Side-chain changes in a nanobody designed against an archaeal DUF4288 protein

The target is a DUF4288 domain-containing protein from a Nitrosopumilaceae archaeon, possibly a single domain of it.

Target sequence: MKYAVGLLIELRHSTPSKDENLWEYRVVLVEAICEEEAREKAEILGKDYETTYEALKGDFVTWKFIQVDSVSEIEDEGLKDGSELFSRFMSDSTVKSLLTPFDD

Starting nanobody, numbered sequentially rather than by an antibody scheme: QVQLVESGGGLVQPGGRLRLSCAASGFTFRIDAGQWYRQSPGTERELVAAIIVPNDKADYGDSVKGRFTISRDNAKTTVYLEMNSLKPEDTATYYCSAPALGKQYWGRGTQVTVSS

Structure prediction before any mutation:
């Protein structure tokens, strides 16, 4: 079975900063026999995606895997325009934050 | 095989400009960041520009800010360094580096020489 798995990833700076941290919601395909196996594979992928590298002014940047946020089975029969690959409900406050930038 | 290949270096007069390219080949995945380092003889290697590839967030060393611009292509497989108002002190070997999926990759470098 095919699953769309949502990974929550935070970009972290090693030094204190006035700049906001960045977050990434990354959706990847996983093949598994069940949701539990899909989640286990997603945890491994999330850890494998972690990287750390040098940035300017003595800083280091880490792409930190935080959690598997979602696991959704994909119906692979009849994939076409309009086929649902991924769906997520959000709270009103979450959506308002997405629509209204709070730093510039 | 996965590798980074720099191009665009050369000899240019003071005040001139060059565009360096760093192409990723053999990658089956997105690179997370692009970095440009430079090294002159007798000096330590210096990080001069960096970009976070997914959102194009860029930062620069003080010595090049306002003169250099780092960018990437839409496919996120090539990183560029546009160098304007070049000075003799910008003379160095320029190296591209890119972290991806827990590993950091390096190019072989391209020479930039700014001289009359």
């Amino acid at each position: 079975m095919k699953y769309a798995v949502g990974l929550l990833i935070e970009l972290r700076h090693s030094t204190p900063s006035k700049d906001e941290n960045l977050w990434e919601y990354r959706v990847v395909l996983v093949e598994a026999i069940c949701e539990e196996e899909a989640r286990e594979k997603a945890e491994i992928l999330g850890k494998d995606y972690e990287t750390t590298y040098e940035a300017l002014k003595g800083d280091f940047v880490t792409w930190k895997f935080i959690q598997v946020d979602s696991v959704s089975e994909i119906e692979d029969e009849g994939l076409k325009d309009g086929s649902e690959l991924f769906s997520r409900f959000m709270s009103d406050s979450t959506v308002k934050s997405l629509l209204t930038p709070f730093d510039d | 095989q996965v590798q980074l290949v720099e191009s665009g270096g050369g000899l240019v007069q003071p005040g001139g400009r060059l565009r360096l390219s760093c192409a990723a080949s053999g990658f089956t995945f997105r690179i997370d960041a692009g970095q440009w380092y430079r090294q002159s003889p007798g000096t330590e290697r210096e990080l001069v520009a960096a970009i976070i590839v997914p959102n194009d967030k860029a930062d620069y060393g003080d010595s090049v800010k306002g003169r250099f611009t780092i960018s990437r292509d839409n496919a996120k497989t090539t990183v560029y360094l546009e160098m304007n108002s070049l000075k003799p002190e910008d003379t160095a070997t320029y190296y591209c580096s890119a972290p991806a999926l827990g590993k950091q990759y390096w190019g072989r470098g391209t020479q930039v020489t700014v001289s009359s």

All structures are models, and all effects on binding are predicted from their interfaces rather than measured.

In the first mutant, changing alanine 33 to arginine in CDR1 and proline 54 to isoleucine in CDR2 is a predicted loss for binding. Neither this mutant nor the starting nanobody docks reliably, so contacts cannot explain the difference. The starting design remains the parent sequence.

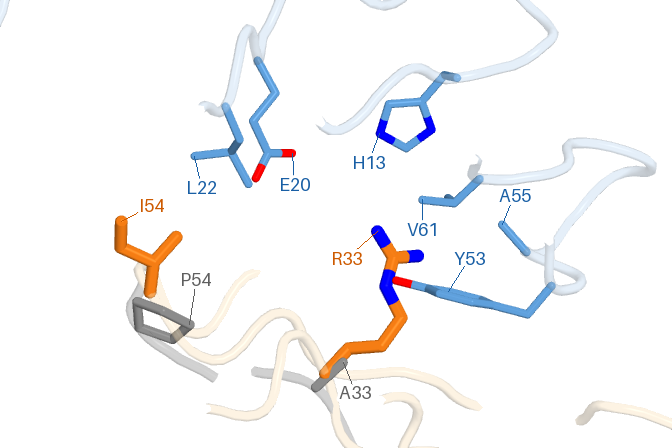
Alanine 33 to arginine and proline 54 to isoleucine near target Leu22, Tyr53 and Ala55, with the old binder overlaid on the new pose, old side chains gray, new ones orange and target residues blue. Each close-up shows one of several predicted models, with close polar atoms joined by dashes; the discussion ignores those that don't recur across predictions.

For asparagine 55 to alanine in CDR2 with leucine 101 to tryptophan in CDR3, the prediction is that binding improves greatly. A well-defined pose appears, in which Trp101 rests against the target's helical residues Leu45 and Tyr49, while Ala55 only grazes target Leu22. The broad indole ring plausibly provides an anchor, although the two changes are not separated here. Both enter the parent sequence.

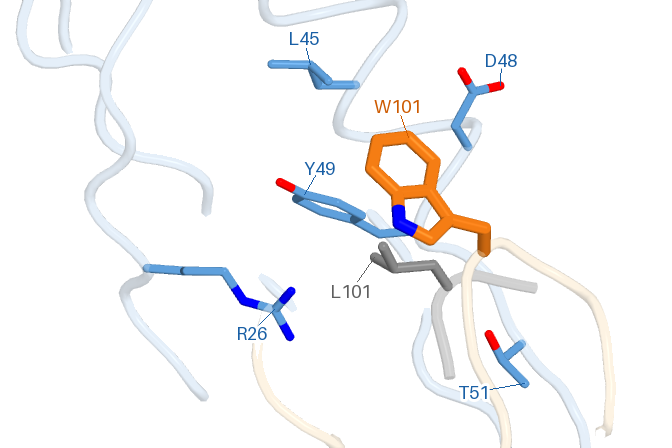
Leucine 101 to tryptophan beside target Arg26, Leu45, Asp48 and Tyr49.

If glycine 102 in CDR3 is changed to proline, the nanobody is expected to bind much worse. The backbone hydrogen bond from Gly102 to target Thr51 disappears, as does the salt bridge from binder Asp32 to target Arg26, and new hydrogen bonds elsewhere do not compensate. Proline restricts the backbone and has no amide hydrogen, which may not suit this loop.

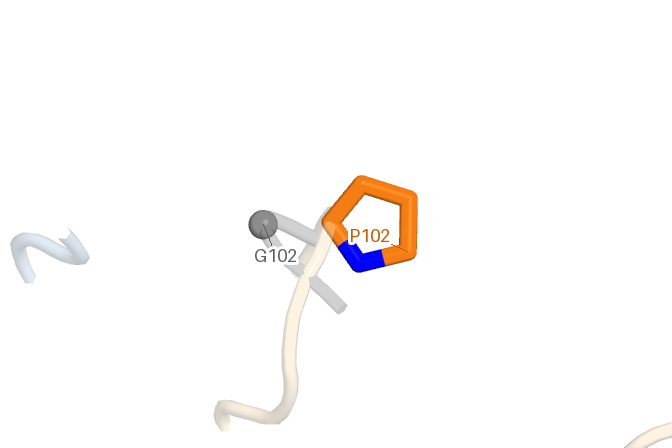
Glycine 102 to proline, with the old binder overlaid on the new pose and no target residue near enough to draw.

What aspartate 32 to methionine in CDR1 and aspartate 59 to tyrosine in CDR2 do to predicted binding is weaken it sharply. In the parent sequence, Asp32 pairs with target Arg26 and touches Trp63, while Asp59 lies against target Leu56. The mutant has no reliable pose. Methionine cannot form the salt bridge, but either change could be responsible.

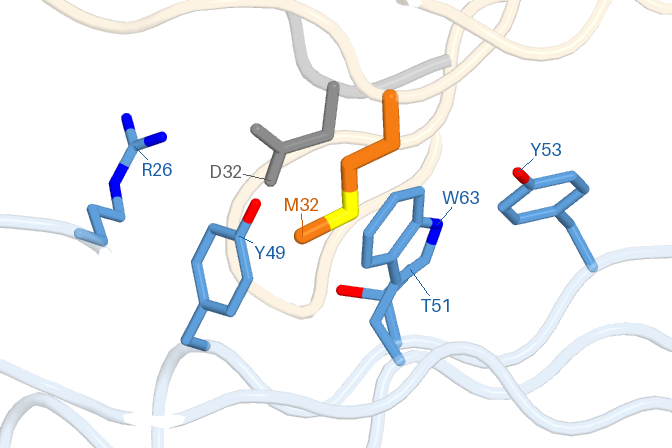
Aspartate 32 to methionine near target Arg26, Tyr49 and Trp63.

Glutamine 35 to isoleucine, in CDR1, is a large predicted loss for binding. Gln35 hydrogen-bonds to the backbone of Glu54 in a target strand, which the hydrocarbon side chain of isoleucine cannot do. The model no longer settles on a pose, suggesting that this bond helps position the nanobody.

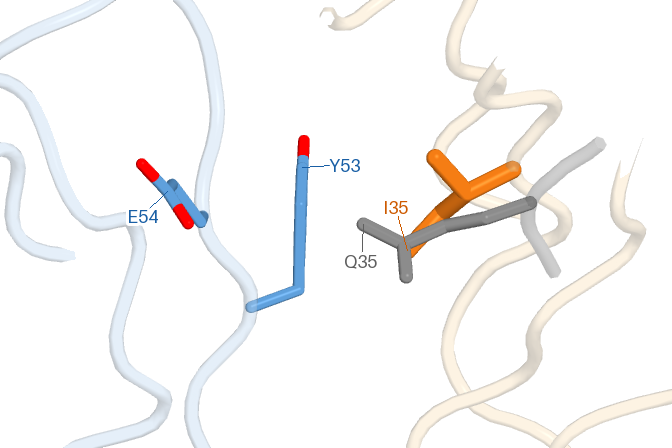
Glutamine 35 to isoleucine beside target Tyr53 and Glu54.

With glycine 102 to aspartate, the computed result is that binding deteriorates severely. The parent's backbone bond to target Thr51 gives way to an uncertain pose. As with proline, losing glycine's small size and flexibility may be the cause, and the nearby target Asp48 and Glu50 could also repel a carboxylate.

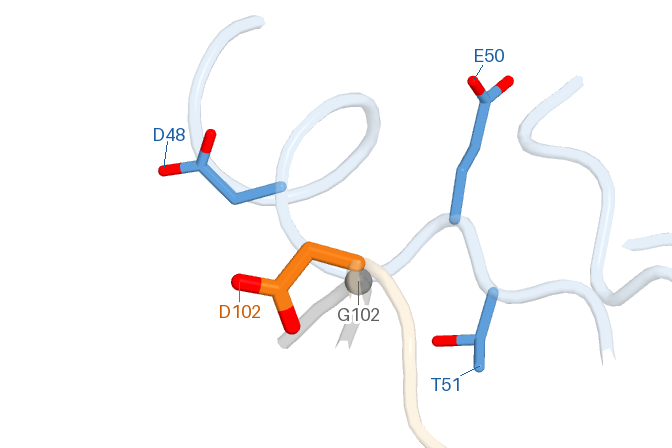
Glycine 102 to aspartate, overlaid on the earlier pose near target Asp48, Glu50 and Thr51.

If alanine 33 is changed to valine, the nanobody is predicted to bind better. Alanine contacts target Tyr53, whereas valine reaches both Tyr53 and Trp63, apparently filling the space between the aromatic rings. Binder Pro54 loses its contact with Trp63, and the Trp101 backbone gains a hydrogen bond to target Thr51. Val33 joins the parent sequence.

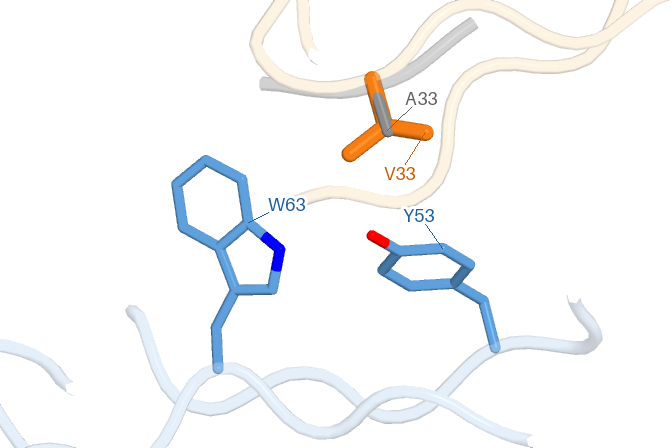
Alanine 33 to valine beside target Tyr53 and Trp63.

The modelled effect of proline 99 to isoleucine, in CDR3, is to strengthen binding. Isoleucine keeps proline's contact with target Tyr53 and adds Thr51. Binder Trp101 now also meets target Leu7 and Arg26, and Asp32 settles against target Tyr49. The backbone hydrogen bonds from binder residues 101 and 102 to target Glu50 and Thr51 are lost, so the added packing seems to outweigh them. Ile99 is carried forward.

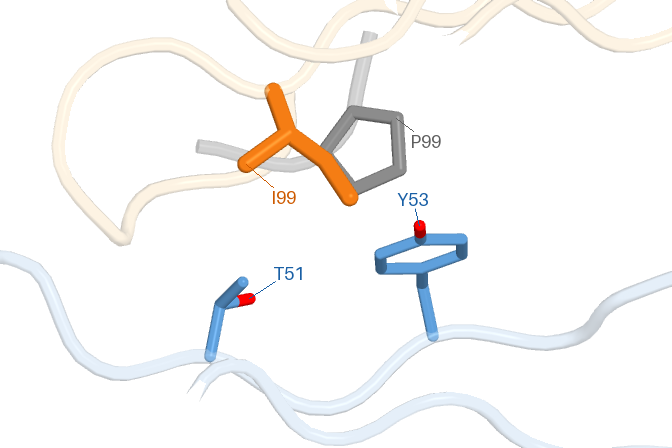
Proline 99 to isoleucine beside target Thr51 and Tyr53.

Glycine 102 to tyrosine is predicted to be a major loss for binding. Gly102 now only skims target residues Asp48 to Thr51. Tyrosine leans on Asp48, but binder Asp32, Ile99 and Trp101 lose their respective contacts with target Tyr49, Thr51 and Leu7, as though the ring displaces its neighbours. Binder Arg30 gains a salt bridge to target Glu24 while approaching the similarly charged Arg26.

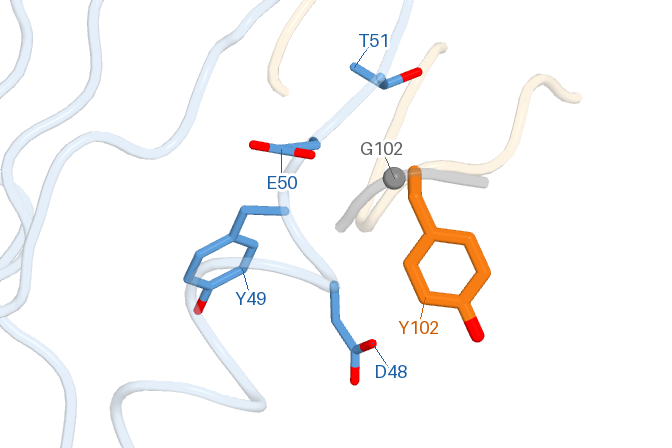
Glycine 102 to tyrosine near target Asp48, Tyr49, Glu50 and Thr51.

For aspartate 59 to leucine with glycine 102 to histidine, predicted binding deteriorates greatly. Asp59's contact with target Leu56 and the light contacts of Gly102 are replaced by an unreliable pose. The outcome resembles other substitutions at 102, but the share due to Leu59 is unknown.

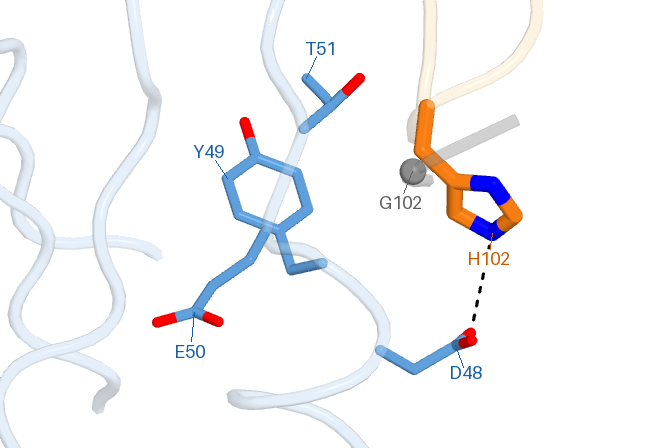
Glycine 102 to histidine near target Asp48, Tyr49, Glu50 and Thr51.

If glycine 102 to aspartate is made in the current parent sequence, the nanobody is again expected to bind far worse, with no dependable pose. Because Gly102 has already lost its hydrogen bond to target Thr51, that bond is unlikely to be the whole reason glycine is preferred.

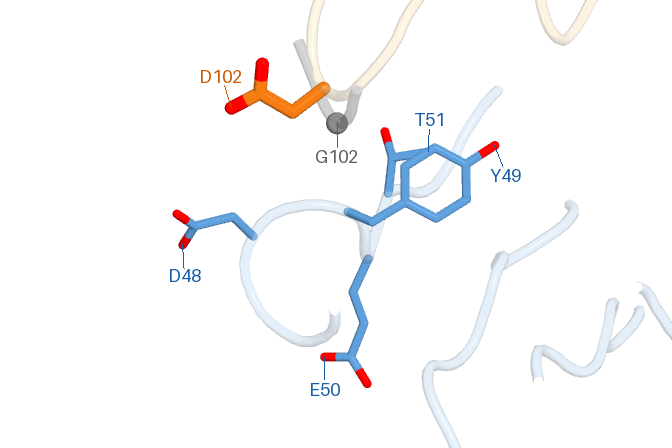
Glycine 102 to aspartate near target Asp48, Tyr49, Glu50 and Thr51.

What aspartate 32 to leucine does to computed binding is weaken it greatly. Leucine is similar in size and preserves the packing against target Tyr49 and Trp63, but gives up the salt bridge to Arg26 and a hydrogen bond to Tyr49. With no other contacts altered, the carboxylate appears to be what matters.

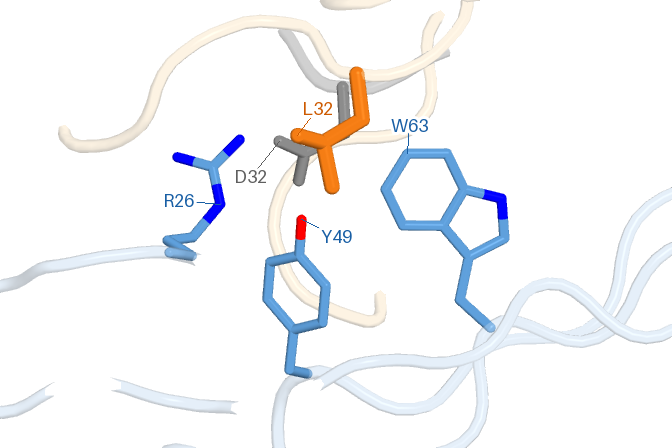
Aspartate 32 to leucine beside target Arg26, Tyr49 and Trp63.

Aspartate 32 to tyrosine is a large loss for predicted binding. Tyrosine hydrogen-bonds to target Arg26 and lies against it, Tyr49 and Trp63, yet a neutral hydroxyl seems a poor substitute for the ion pair. Binder Ile52 also parts from target Trp63, and Trp101 from target Leu7 and Arg26, suggesting crowding.

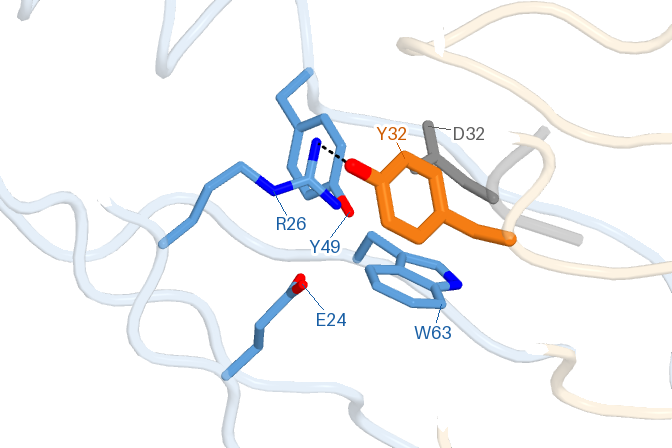
Aspartate 32 to tyrosine among target Glu24, Arg26, Tyr49 and Trp63.

The prediction for glycine 102 to serine is that binding deteriorates, though less than with the larger replacements. Serine goes beyond glycine's light contacts, bonding to the backbone of target Asp48 and touching Thr51. However, binder Ile99 leaves Thr51, and Trp101 loses both target Leu7 and its hydrogen bond to the Leu45 backbone. Even a small side chain appears to unseat the loop, and new contacts from binder Arg30 do not offset this.

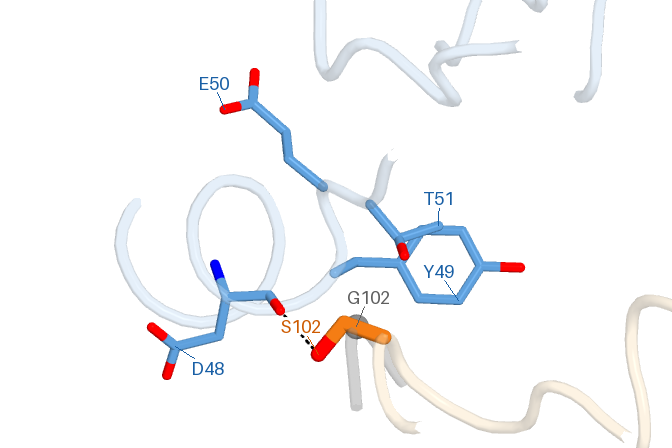
Glycine 102 to serine beside target Asp48, Tyr49, Glu50 and Thr51.

If proline 54 is changed to isoleucine and tryptophan 101 to serine, the nanobody is predicted to bind worse. Position 54 is marginal before and after, brushing target Glu24 in both. Trp101, by contrast, fits among target Leu7, Arg26, Val28, Leu45, Asp48 and Tyr49 and bonds to the Leu45 backbone, whereas serine hardly reaches Asp48 and Tyr49. The vacated pocket is the likelier cause, though neither change is tested alone.

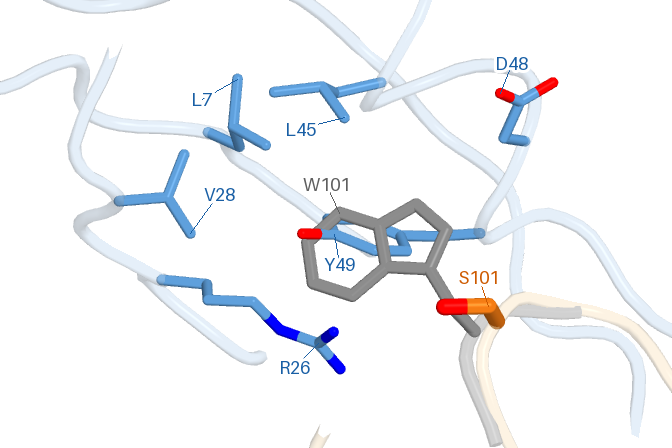
Tryptophan 101 to serine among target Leu7, Arg26, Val28, Leu45, Asp48 and Tyr49.

The expected effect of aspartate 32 to lysine is to weaken binding markedly. Lysine finds a salt bridge with target Glu24, but puts a positive charge beside Arg26, aspartate's former partner, and loses Tyr49. Binder Ile52, Ile99 and Trp101 also shed contacts. The site evidently favors a short, negative side chain.

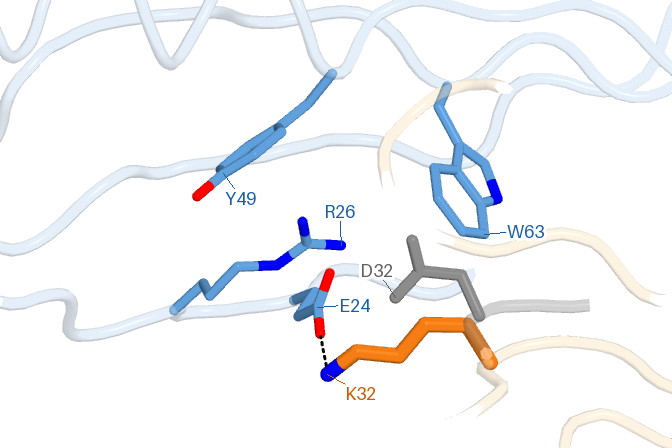
Aspartate 32 to lysine among target Glu24, Arg26, Tyr49 and Trp63.

Valine 33 to methionine is modelled as a large loss for binding. Methionine retains target Tyr53 but not Trp63, and binder Ile99 slips off target Thr51. A long, flexible chain probably fits between these rings less well than compact valine. The salt bridge from binder Arg30 to target Glu24 recurs, again without an overall benefit.

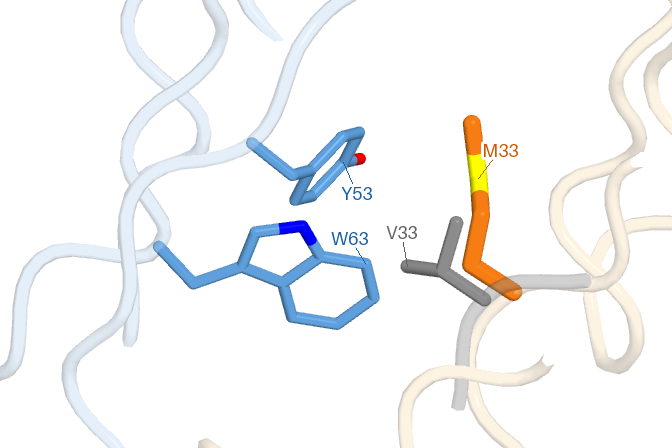
Valine 33 to methionine beside target Tyr53 and Trp63.

For aspartate 59 to serine with isoleucine 99 to leucine, the predicted result is that binding deteriorates sharply. Serine scarcely reaches target Leu56, against which aspartate rests, while leucine keeps isoleucine's contacts with target Thr51 and Tyr53. These modest differences do not readily explain so large a drop, or show which change causes it.

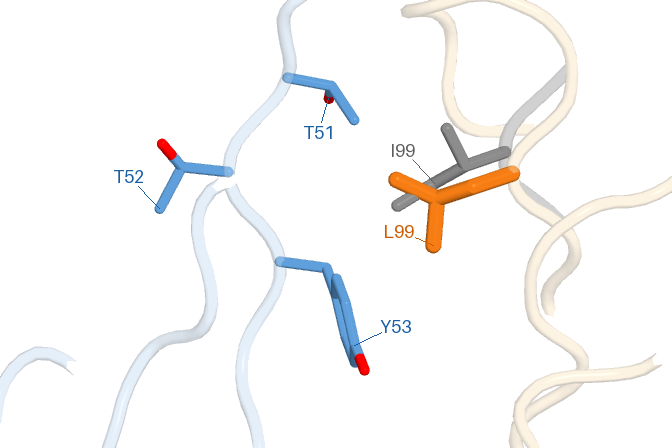
Isoleucine 99 to leucine beside target Thr51, Thr52 and Tyr53.

If valine 33 to methionine is combined with isoleucine 99 to leucine, the nanobody is expected to bind much worse. Met33 again misses target Trp63, Leu99 holds target Thr51 and Tyr53, and binder Tyr37 loses its hydrogen bond to target Glu54. Met33 alone gives a large predicted loss, so the effect of Leu99 remains unresolved.

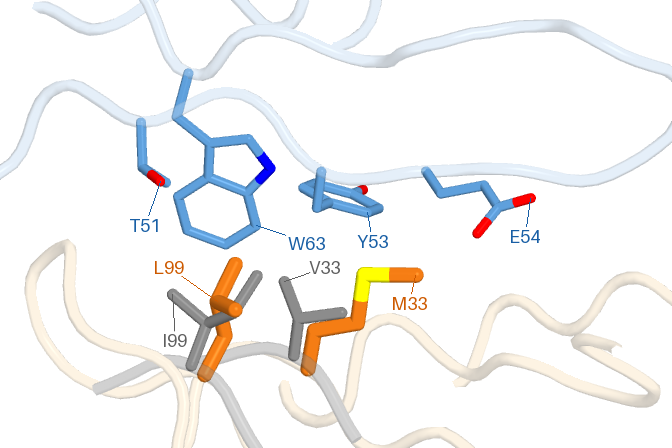
Valine 33 to methionine and isoleucine 99 to leucine near target Thr51, Tyr53, Glu54 and Trp63.

The best design carries alanine 33 to valine, asparagine 55 to alanine, proline 99 to isoleucine and leucine 101 to tryptophan. It has a confidently modelled interface and is predicted to bind far better than the starting nanobody.

Final sequence: QVQLVESGGGLVQPGGRLRLSCAASGFTFRIDVGQWYRQSPGTERELVAAIIVPADKADYGDSVKGRFTISRDNAKTTVYLEMNSLKPEDTATYYCSAIAWGKQYWGRGTQVTVSS

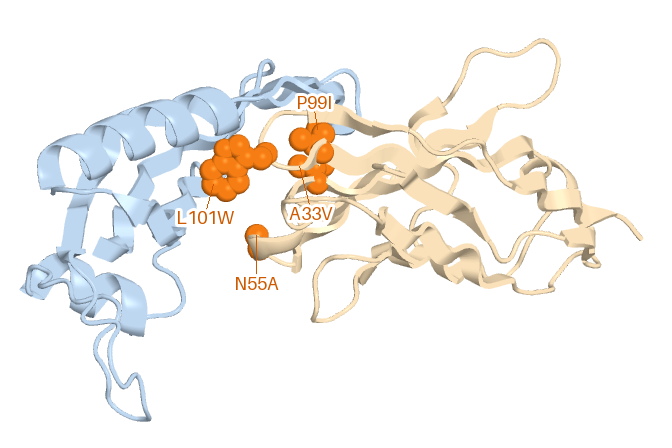
The final complex, with the target pale blue, the binder pale orange and side chains that differ from the start as orange spheres.

Against this target, the predictions favor a large aromatic residue at binder position 101, filling the pocket around target Leu7, Val28, Leu45 and Tyr49. They also favor branched hydrophobic residues on the Tyr53 patch, with Val33 reaching target Trp63 and Ile99 reaching target Thr51. The preferred polar contacts are a short carboxylate at position 32, paired with target Arg26, and a hydrogen-bonding side chain at 35 for the target Glu54 backbone. Binder Tyr37, Leu47 and Asp59 line the target strand from Glu54 to Leu56, and Ile52 rests on target Trp63, but none of these is tested alone.

The models disfavor neutral or positive residues at binder position 32, a long chain at 33, a nonpolar residue at 35 and every tested replacement for Gly102. Throughout, a new hydrogen bond or salt bridge offers no predicted advantage when it comes at the expense of the packing around Val33, Ile99 and Trp101.